# Side-chain swaps in a minibinder against a Deinococcus STAS-like protein

A protein surface that mixes exposed hydrocarbon with charged and hydroxyl groups poses a chemical problem: a partner must shield the nonpolar parts from water without leaving polar groups buried and unpaired. Here that surface belonged to a STAS-like domain-containing protein from Deinococcus, and the partner was a 63-residue minibinder. Every structure and outcome below came from computation, not from an assay.

Target sequence: MMMSKVYSKMDFFTLKIAEFLGTEICISQSDGEKVFKEIYSRFQRNERVNLSFANVKFLISAFLNPSLGMLYKYYTPEYLNENLKLSEIAPSQMAMVKEVLRNAKEYYNDQQKAMRDLEDAEESI

Starting binder: NNPSSSSNLSPEEIVRIAEAITELIVEGNHAEARMNLDQVEDPEVKDEVIELVEQKAAERAAQ

Here is the predicted structure of the unmutated complex.
Amino acid sequence: MMMSKVYSKMDFFTLKIAEFLGTEICISQSDGEKVFKEIYSRFQRNERVNLSFANVKFLISAFLNPSLGMLYKYYTPEYLNENLKLSEIAPSQMAMVKEVLRNAKEYYNDQQKAMRDLEDAEESI
Amino acid sequence: NNPSSSSNLSPEEIVRIAEAITELIVEGNHAEARMNLDQVEDPEVKDEVIELVEQKAAERAAQ
Repeated sequence: MMMSKVYSKMDFFTLKIAEFLGTEICISQSDGEKVFKEIYSRFQRNERVNLSFANVKFLISAFLNPSLGMLYKYYTPEYLNENLKLSEIAPSQMAMVKEVLRNAKEYYNDQQKAMRDLEDAEESI
Repeated sequence: NNPSSSSNLSPEEIVRIAEAITELIVEGNHAEARMNLDQVEDPEVKDEVIELVEQKAAERAAQ
């Protein structure tokens, strides 16, 4: 159904992490959860999000796992590639961001595969 | 002239960073803990974080 795809394809909503959280130090799980909830809420409204790392002084996996890694629990990599942009990540932070996303993608893919295998077994009954 | 850098962290912020990394070590996520330590660009700040993490990890291991 194409009607549900009436979306602002031309623009992404820019969510500036440091402004949104009121801090340039992104190190806590609870702050990560706040970012996740904002992105999730916008995705539920069929909005696209550009997550900006501008002015982030320090970035740690304890923040990234619950903010970005958790998105792979609810959305496919294809959906995220089309609807989530990450911008202004410092070169020194890029490797960590990519590794967290790669690990989360693999982790949740394994869970989804295990669940599908269980469902397939039930289907033969 | 801009003498301040984006890596100027308050002592309180350094403690919070060290606590976050220590939790990764306690959870057995040593590879992730090292990745986070490697992200600390300022060598003086990195040394402070490492010292705090070692102290906190030793305290947790003694329990």

Each step applied two swaps to the baseline, meaning the best design up to that point.

## The first two helices and the residues in and after helix 3

The first step introduced Ser4Asn and Leu24Glu, and our calculations indicated that the pair favored complex formation. The starting binder had no reliable placement on the target, whereas this variant did. Its Asn4, in helix 1, made no consistent contact, and its Glu24, in helix 2, only grazed target Ile60, so the contacts left the gain largely unexplained. Both swaps entered the baseline.

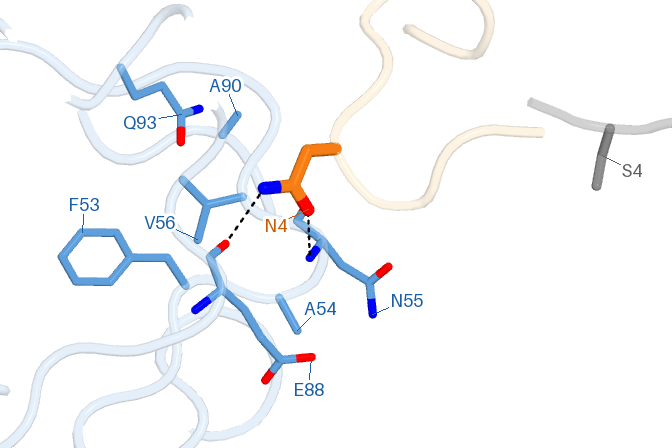
Ser4Asn, with the old binder laid onto the new pose, showing the old side chain in gray, the new in orange, and target residues including Asn55, Val56 and Glu88 in blue. Dashes in these pictures mark polar contacts in a single prediction; a bond that most other predictions lack is treated as absent in the text.

With Ala20Glu and Glu41Lys, the binder was predicted to bind far worse. Binder Ala20 had rested against target Ile27, and Glu41, in the loop after helix 3, had hydrogen-bonded to target Ser92. The variant had no dependable pose. Either a carboxylate beside the isoleucine or the charge reversal beside the serine could have been responsible.

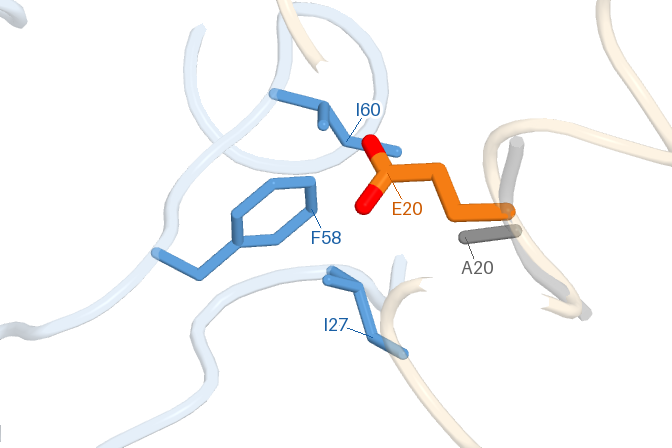
Ala20Glu superimposed on the earlier pose, with target Ile27, Phe58 and Ile60.

Against the target, the Leu9Pro and Asn36Asp variant performed worse than the baseline in the calculations. Binder Leu9, in a loop, had contacted target Ile25 and Lys57, while Asn36 in helix 3 lay against target Ile60. The placement became uncertain, perhaps because proline restricted the loop or because aspartate brought charge to a nonpolar surface.

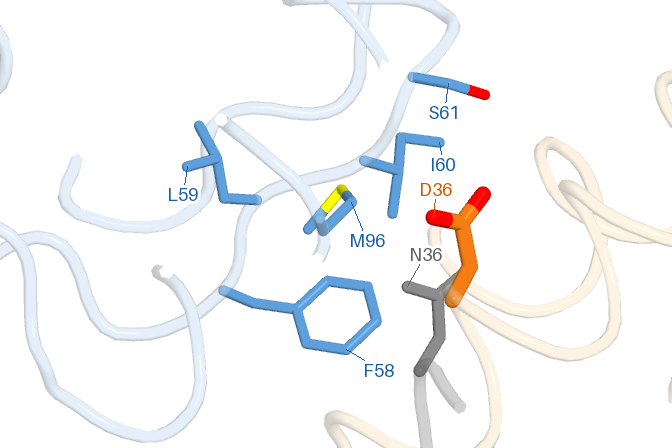
Asn36Asp with target Phe58, Leu59, Ile60 and Met96.

The Arg16Glu and Glu41Arg variant underperformed the baseline in predicted binding. Binder Arg16 in helix 2 had leaned on target Ile27, and Glu41 had bonded to target Ser92. No well-defined complex remained. Glutamate offers less hydrocarbon than arginine, and arginine cannot accept a hydrogen bond as a carboxylate does, so both swaps were plausible causes.

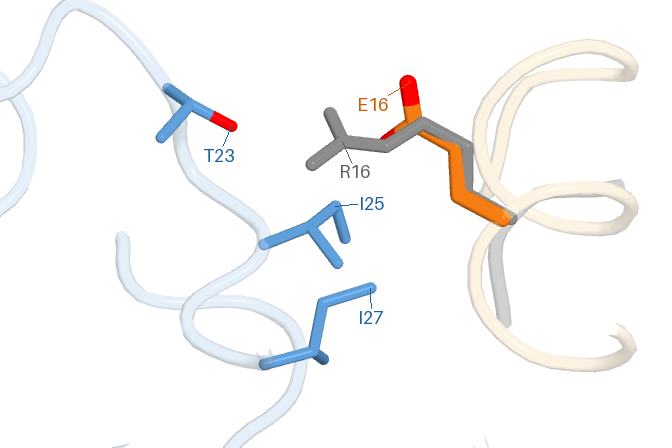
Arg16Glu with target Thr23, Ile25 and Ile27.

Our calculations indicated that Leu9Tyr with Ile17Leu strongly disfavored complex formation. Binder Ile17 in helix 2 had bridged target Ile25 and Phe58, with Leu9 also meeting Ile25, but the variant could not be placed reliably. Because leucine and isoleucine are isomers, any cost at position 17 would probably reflect shape, although the bulkier tyrosine might equally explain the loss.

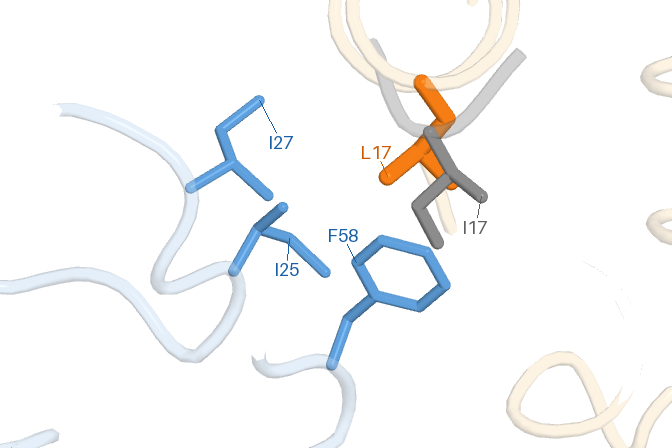
Ile17Leu with target Ile25, Ile27 and Phe58.

Once Asn4Asp and Glu32Gly were made, the binder was expected to bind worse. Binder Asn4 had no lasting target partner and Glu32 only brushed target Ser61, so direct contacts hardly explained why the pose became doubtful. Glycine, a poor helix former, may have loosened helix 3.

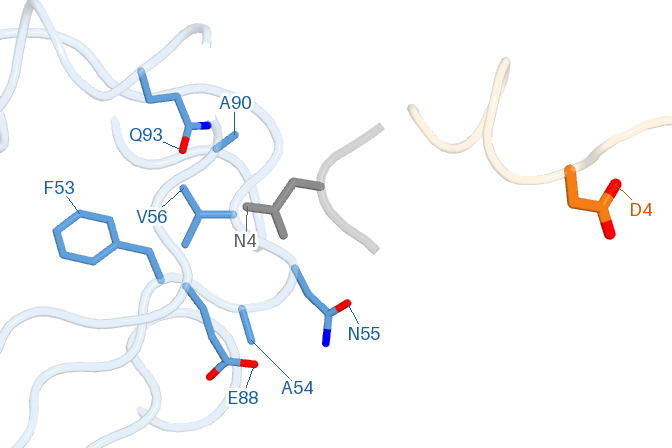
Asn4Asp overlaid on the earlier pose, with target Asn55, Val56 and Glu88.

The Asn8Gln and Ala20Tyr variant was modelled as performing worse against the target than the baseline. Binder Asn8 in helix 1 had formed a backbone hydrogen bond with target Lys57, which glutamine could in principle retain. The loss of a settled pose therefore more likely reflected a tyrosine ring crowding the space between binder position 20 and target Ile27, though neither swap was tested alone.

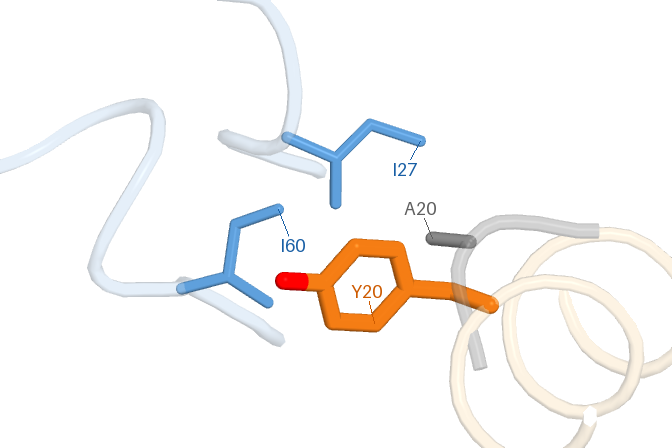
Ala20Tyr with target Ile27 and Ile60.

## The contacts around target Ile25, Lys57 and Ile60

The Leu9Thr and Asn36Ala variant far outperformed the baseline in predicted binding. Binder Thr9 kept only a slight contact with target Lys57, where leucine had covered both Lys57 and Ile25. Binder Ala36 settled against target Phe58, whereas asparagine had met Ile60, and the unchanged Gln39 gained contact with target Leu59. A small, helix-favoring alanine may have let helix 3 sit closer, but its share could not be separated from that of threonine. Both swaps were carried forward.

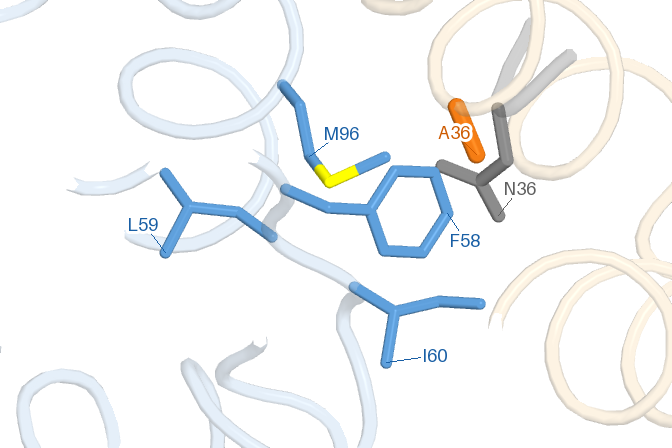
Asn36Ala with target Phe58, Leu59, Ile60 and Met96.

According to our calculations, Ser7Trp with Arg16Val strongly disfavored complex formation. Binder Trp7 in helix 1 engaged target Lys57 more fully than serine had, but Val16 scarcely reached target Ile25 and Ile27, both of which arginine had covered. Binder Glu24 also lost its packing with target Ile60, as did binder Met35 with target Ala95. Valine may have been too short, or tryptophan may have tilted the binder.

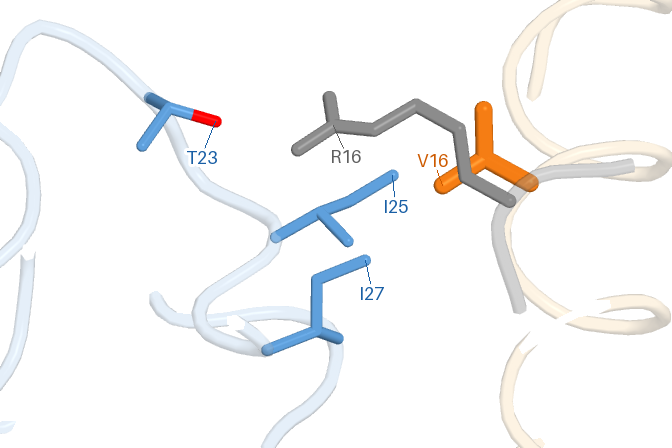
Arg16Val with target Thr23, Ile25 and Ile27.

With Thr9Gln and Arg16Met, the binder was predicted to bind about equally well. Binder Gln9 skimmed target Lys57 as threonine had, and Met16 preserved the packing with target Ile25 and Ile27. Taken with the glutamate and valine variants, this suggested that a long nonpolar stretch mattered more than positive charge at position 16. Neither swap was retained.

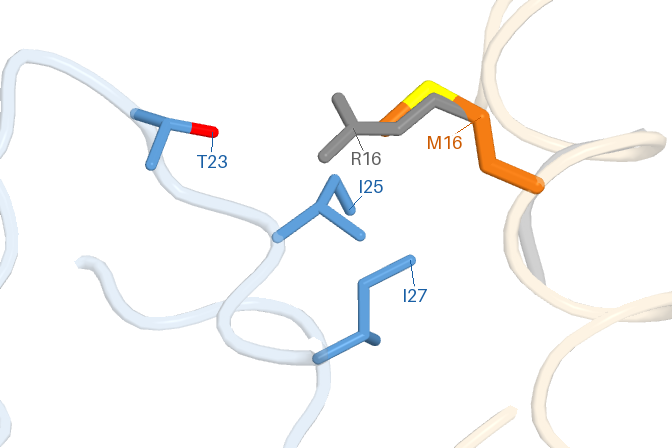
Arg16Met with target Thr23, Ile25 and Ile27.

## Helix 3 and the surface between target Phe58 and Met96

Against the target, the Ala20Trp and Gln39Ile variant was computed to perform far worse than the baseline. Binder Gln39 had lain against target Phe58, Leu59 and Gln93 and hydrogen-bonded to the Leu59 backbone, while Ala20 met target Ile27. No credible pose remained. Isoleucine's side chain cannot make that bond, and tryptophan may have overfilled a site where glutamate and tyrosine had also accompanied losses.

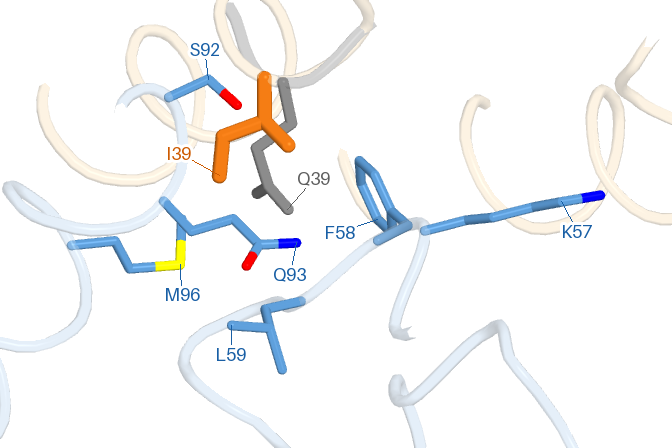
Gln39Ile superimposed on the earlier pose, with target Phe58, Leu59, Gln93 and Met96.

The predicted binding of the Gln39Val and Val40Leu variant surpassed that of the baseline. Binder Val39 gave up the bond to target Leu59 but nestled among target Phe58, Gln93 and Met96 and made a backbone hydrogen bond to Ser92. Leu40, in the following loop, contacted target Phe58 as valine had. Binder Glu41 now lay against target Ser92 and recovered the hydrogen bond seen earlier, while binder Glu24 lost one to target Ser61.

Glutamine's side-chain bond was thus dispensable in this setting, which cast more suspicion on tryptophan in the preceding step. Both swaps joined the baseline, and neither could be credited alone.

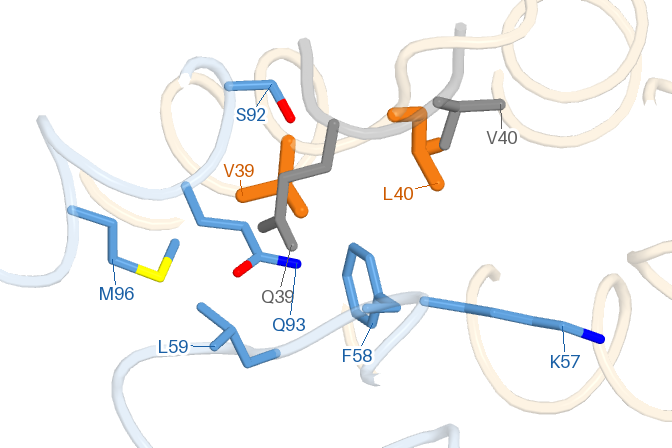
Gln39Val and Val40Leu with target Phe58, Ser92, Gln93 and Met96.

Our calculations indicated that Ala36Gln with Asp38Tyr heavily disfavored complex formation. Binder Ala36 had fitted against target Phe58 and Ile60, whereas Asp38, also in helix 3, only grazed target Ser92. The variant's position was unresolved. Restoring a polar amide at position 36 was the likelier cause, though tyrosine could have contributed.

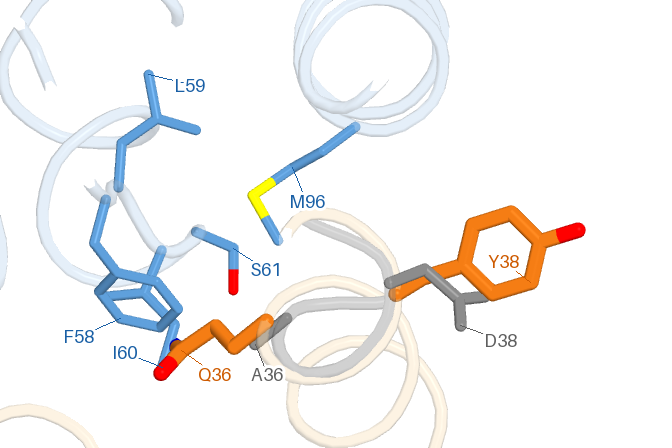
Ala36Gln and Asp38Tyr overlaid on the earlier pose, with target Phe58, Ile60 and Met96.

## The target-facing sides of helices 2 and 3

With Ile17Val and Ala36Phe in place, the binder was expected to bind far worse. Binder Ile17 had spanned target Ile25 and Phe58, and Ala36 had met target Phe58 and Ile60. No trustworthy arrangement emerged. Valine may have left a gap, or phenylalanine, although nonpolar, may have exceeded the room available.

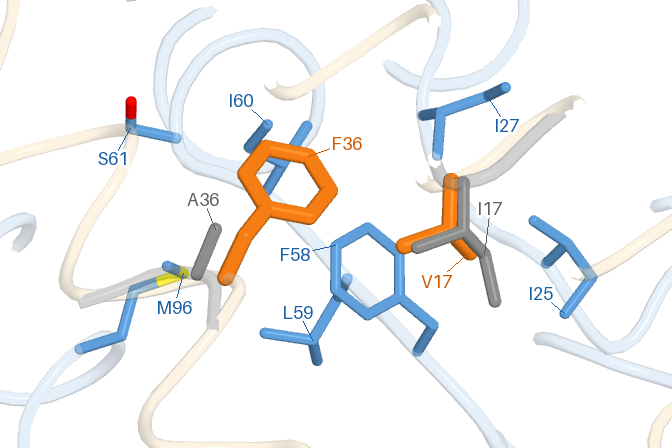
Ala36Phe and Ile17Val laid onto the earlier pose, with target Ile25, Phe58 and Ile60.

The Ile21Met and Asp38Thr variant performed far worse than the baseline in the predictions. Binder Met21 in helix 2 still lay against target Phe58, and Thr38 brushed target Ser92 as aspartate had, so local contacts did not explain the drop. Elsewhere, packing was lost between binder Glu24 and target Ile60 and between binder Met35 and target Ala95, suggesting a shift in how the helices were seated.

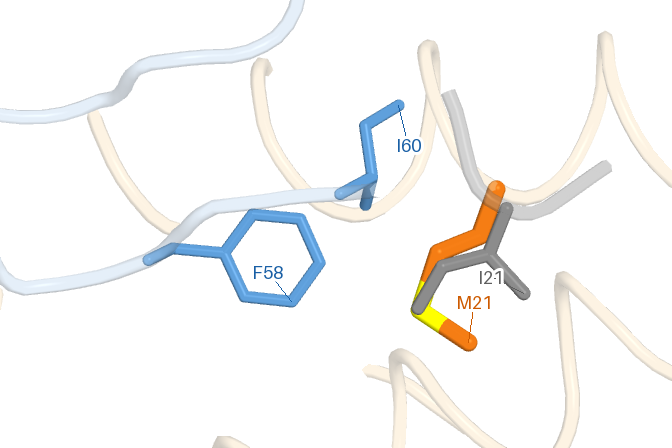
Ile21Met with target Phe58 and Ile60.

The modelled binding of the Ile17Thr and Ile21Leu variant fell far below that of the baseline. Both binder isoleucines had pressed against target Phe58, with Ile17 also reaching target Ile25, and without them the placement was unreliable. Threonine's hydroxyl or leucine's different branching may have spoiled the nonpolar fit around the ring.

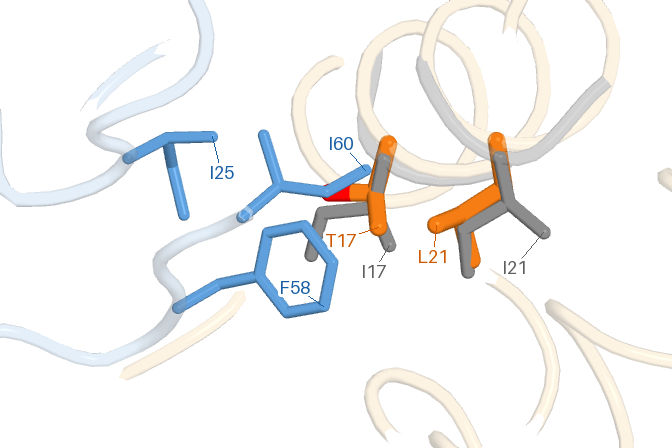
Ile17Thr and Ile21Leu superimposed on the earlier pose, with target Ile25, Phe58 and Ile60.

By our calculations, Ile17Tyr with Met35Tyr strongly disfavored complex formation. Binder Met35 in helix 3 had extended along target Ala95, Met96 and Glu99, while Ile17 covered target Ile25 and Phe58. The variant found no definite pose, possibly because a broad, rigid ring could not fit one or both sites.

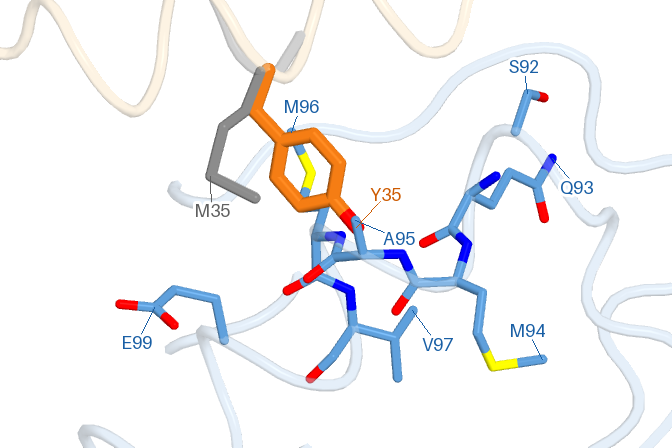
Met35Tyr overlaid on the earlier pose, with target Ala95, Met96 and Glu99.

When Ile17Met and Ala36Glu were made, the binder was predicted to bind far worse. Both original residues had bordered target Phe58, and the new complex was poorly defined. Glutamate probably brought unwelcome bulk and charge beside target Phe58 and Ile60, while flexible methionine may not have reproduced isoleucine's shape.

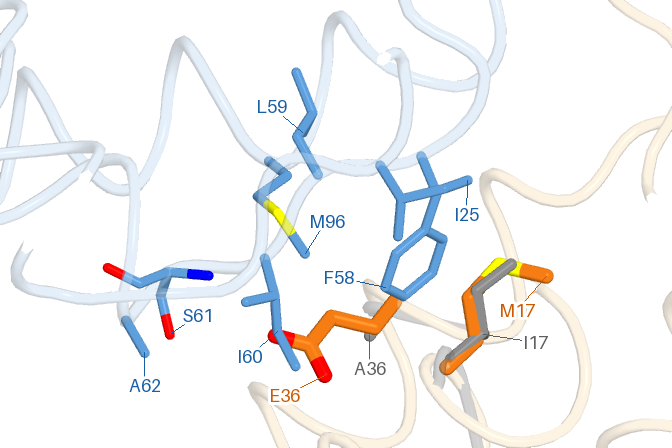
Ala36Glu and Ile17Met laid onto the earlier pose, with target Ile25, Phe58 and Ile60.

Against the target, the Glu13Lys and Glu24Arg variant was computed to perform far worse than the baseline. Binder Glu13 in helix 2 had contacted target Ile25 and formed a salt bridge with target Lys57, despite lying near the target's own Glu24. The binder's Glu24 had rested on target Ile60. The variant could not be positioned with confidence. Lysine should have relieved the repulsion between glutamates, but losing the salt bridge, introducing arginine, or both apparently cost more.

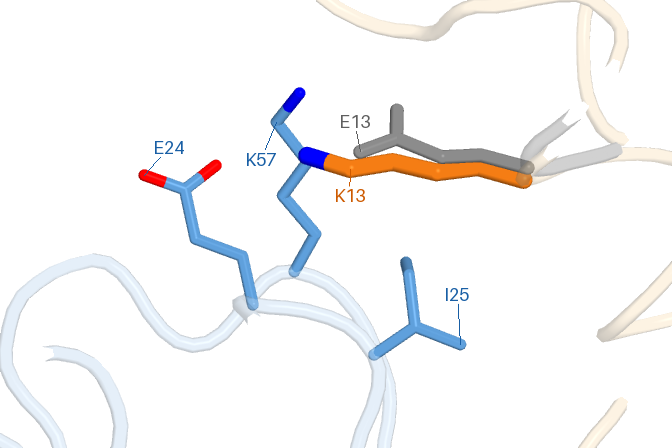
Glu13Lys superimposed on the earlier pose, with target Glu24, Ile25 and Lys57.

## The interface as a whole

The best design carried Ser4Asn, Leu9Thr, Leu24Glu, Asn36Ala, Gln39Val and Val40Leu. Its predicted binding was far better than that of the starting binder, and its interface was modelled with confidence.

Final binder: NNPNSSSNTSPEEIVRIAEAITEEIVEGNHAEARMALDVLEDPEVKDEVIELVEQKAAERAAQ

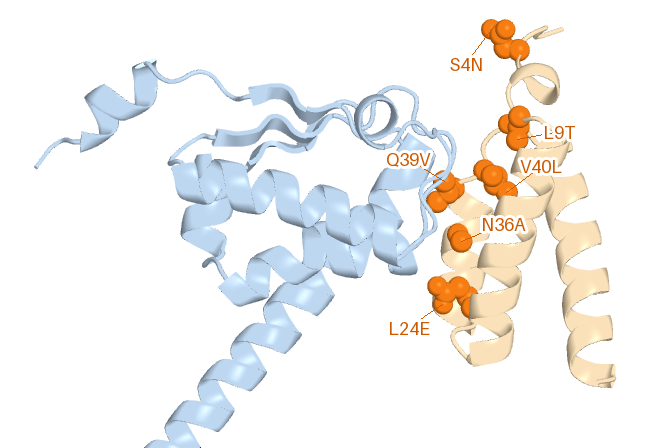
The final complex, with the target in pale blue, the binder in pale orange and side chains that differ from the start as orange spheres.

The predictions favored a closely fitted aliphatic cluster around target Phe58: binder Ile17 and Ile21 from helix 2, Ala36 and Val39 from helix 3, and Leu40 from the adjoining loop. Flanking it, they favored a small alanine at binder position 20 against target Ile27 and a flexible methionine at 35 along target Ala95, Met96 and Glu99. Position 16 accepted long arginine or methionine side chains, although it was not among the final contacts, and position 9 accepted threonine or glutamine.

The preferred polar contacts joined binder Glu13 to target Lys57 and binder Glu41 to target Ser92, supported by backbone hydrogen bonds at binder positions 8 and 39. Glutamate was also favored at binder position 24, beside target Ile60.

Because swaps came in pairs, each single-position preference remained an inference. Within that limit, the predictions argued against enlarging Ala20 or Ala36, replacing Ile17 or Ile21 even with similar residues, placing a ring at position 35, and reversing the charge of the binder glutamates at 13, 24 and 41.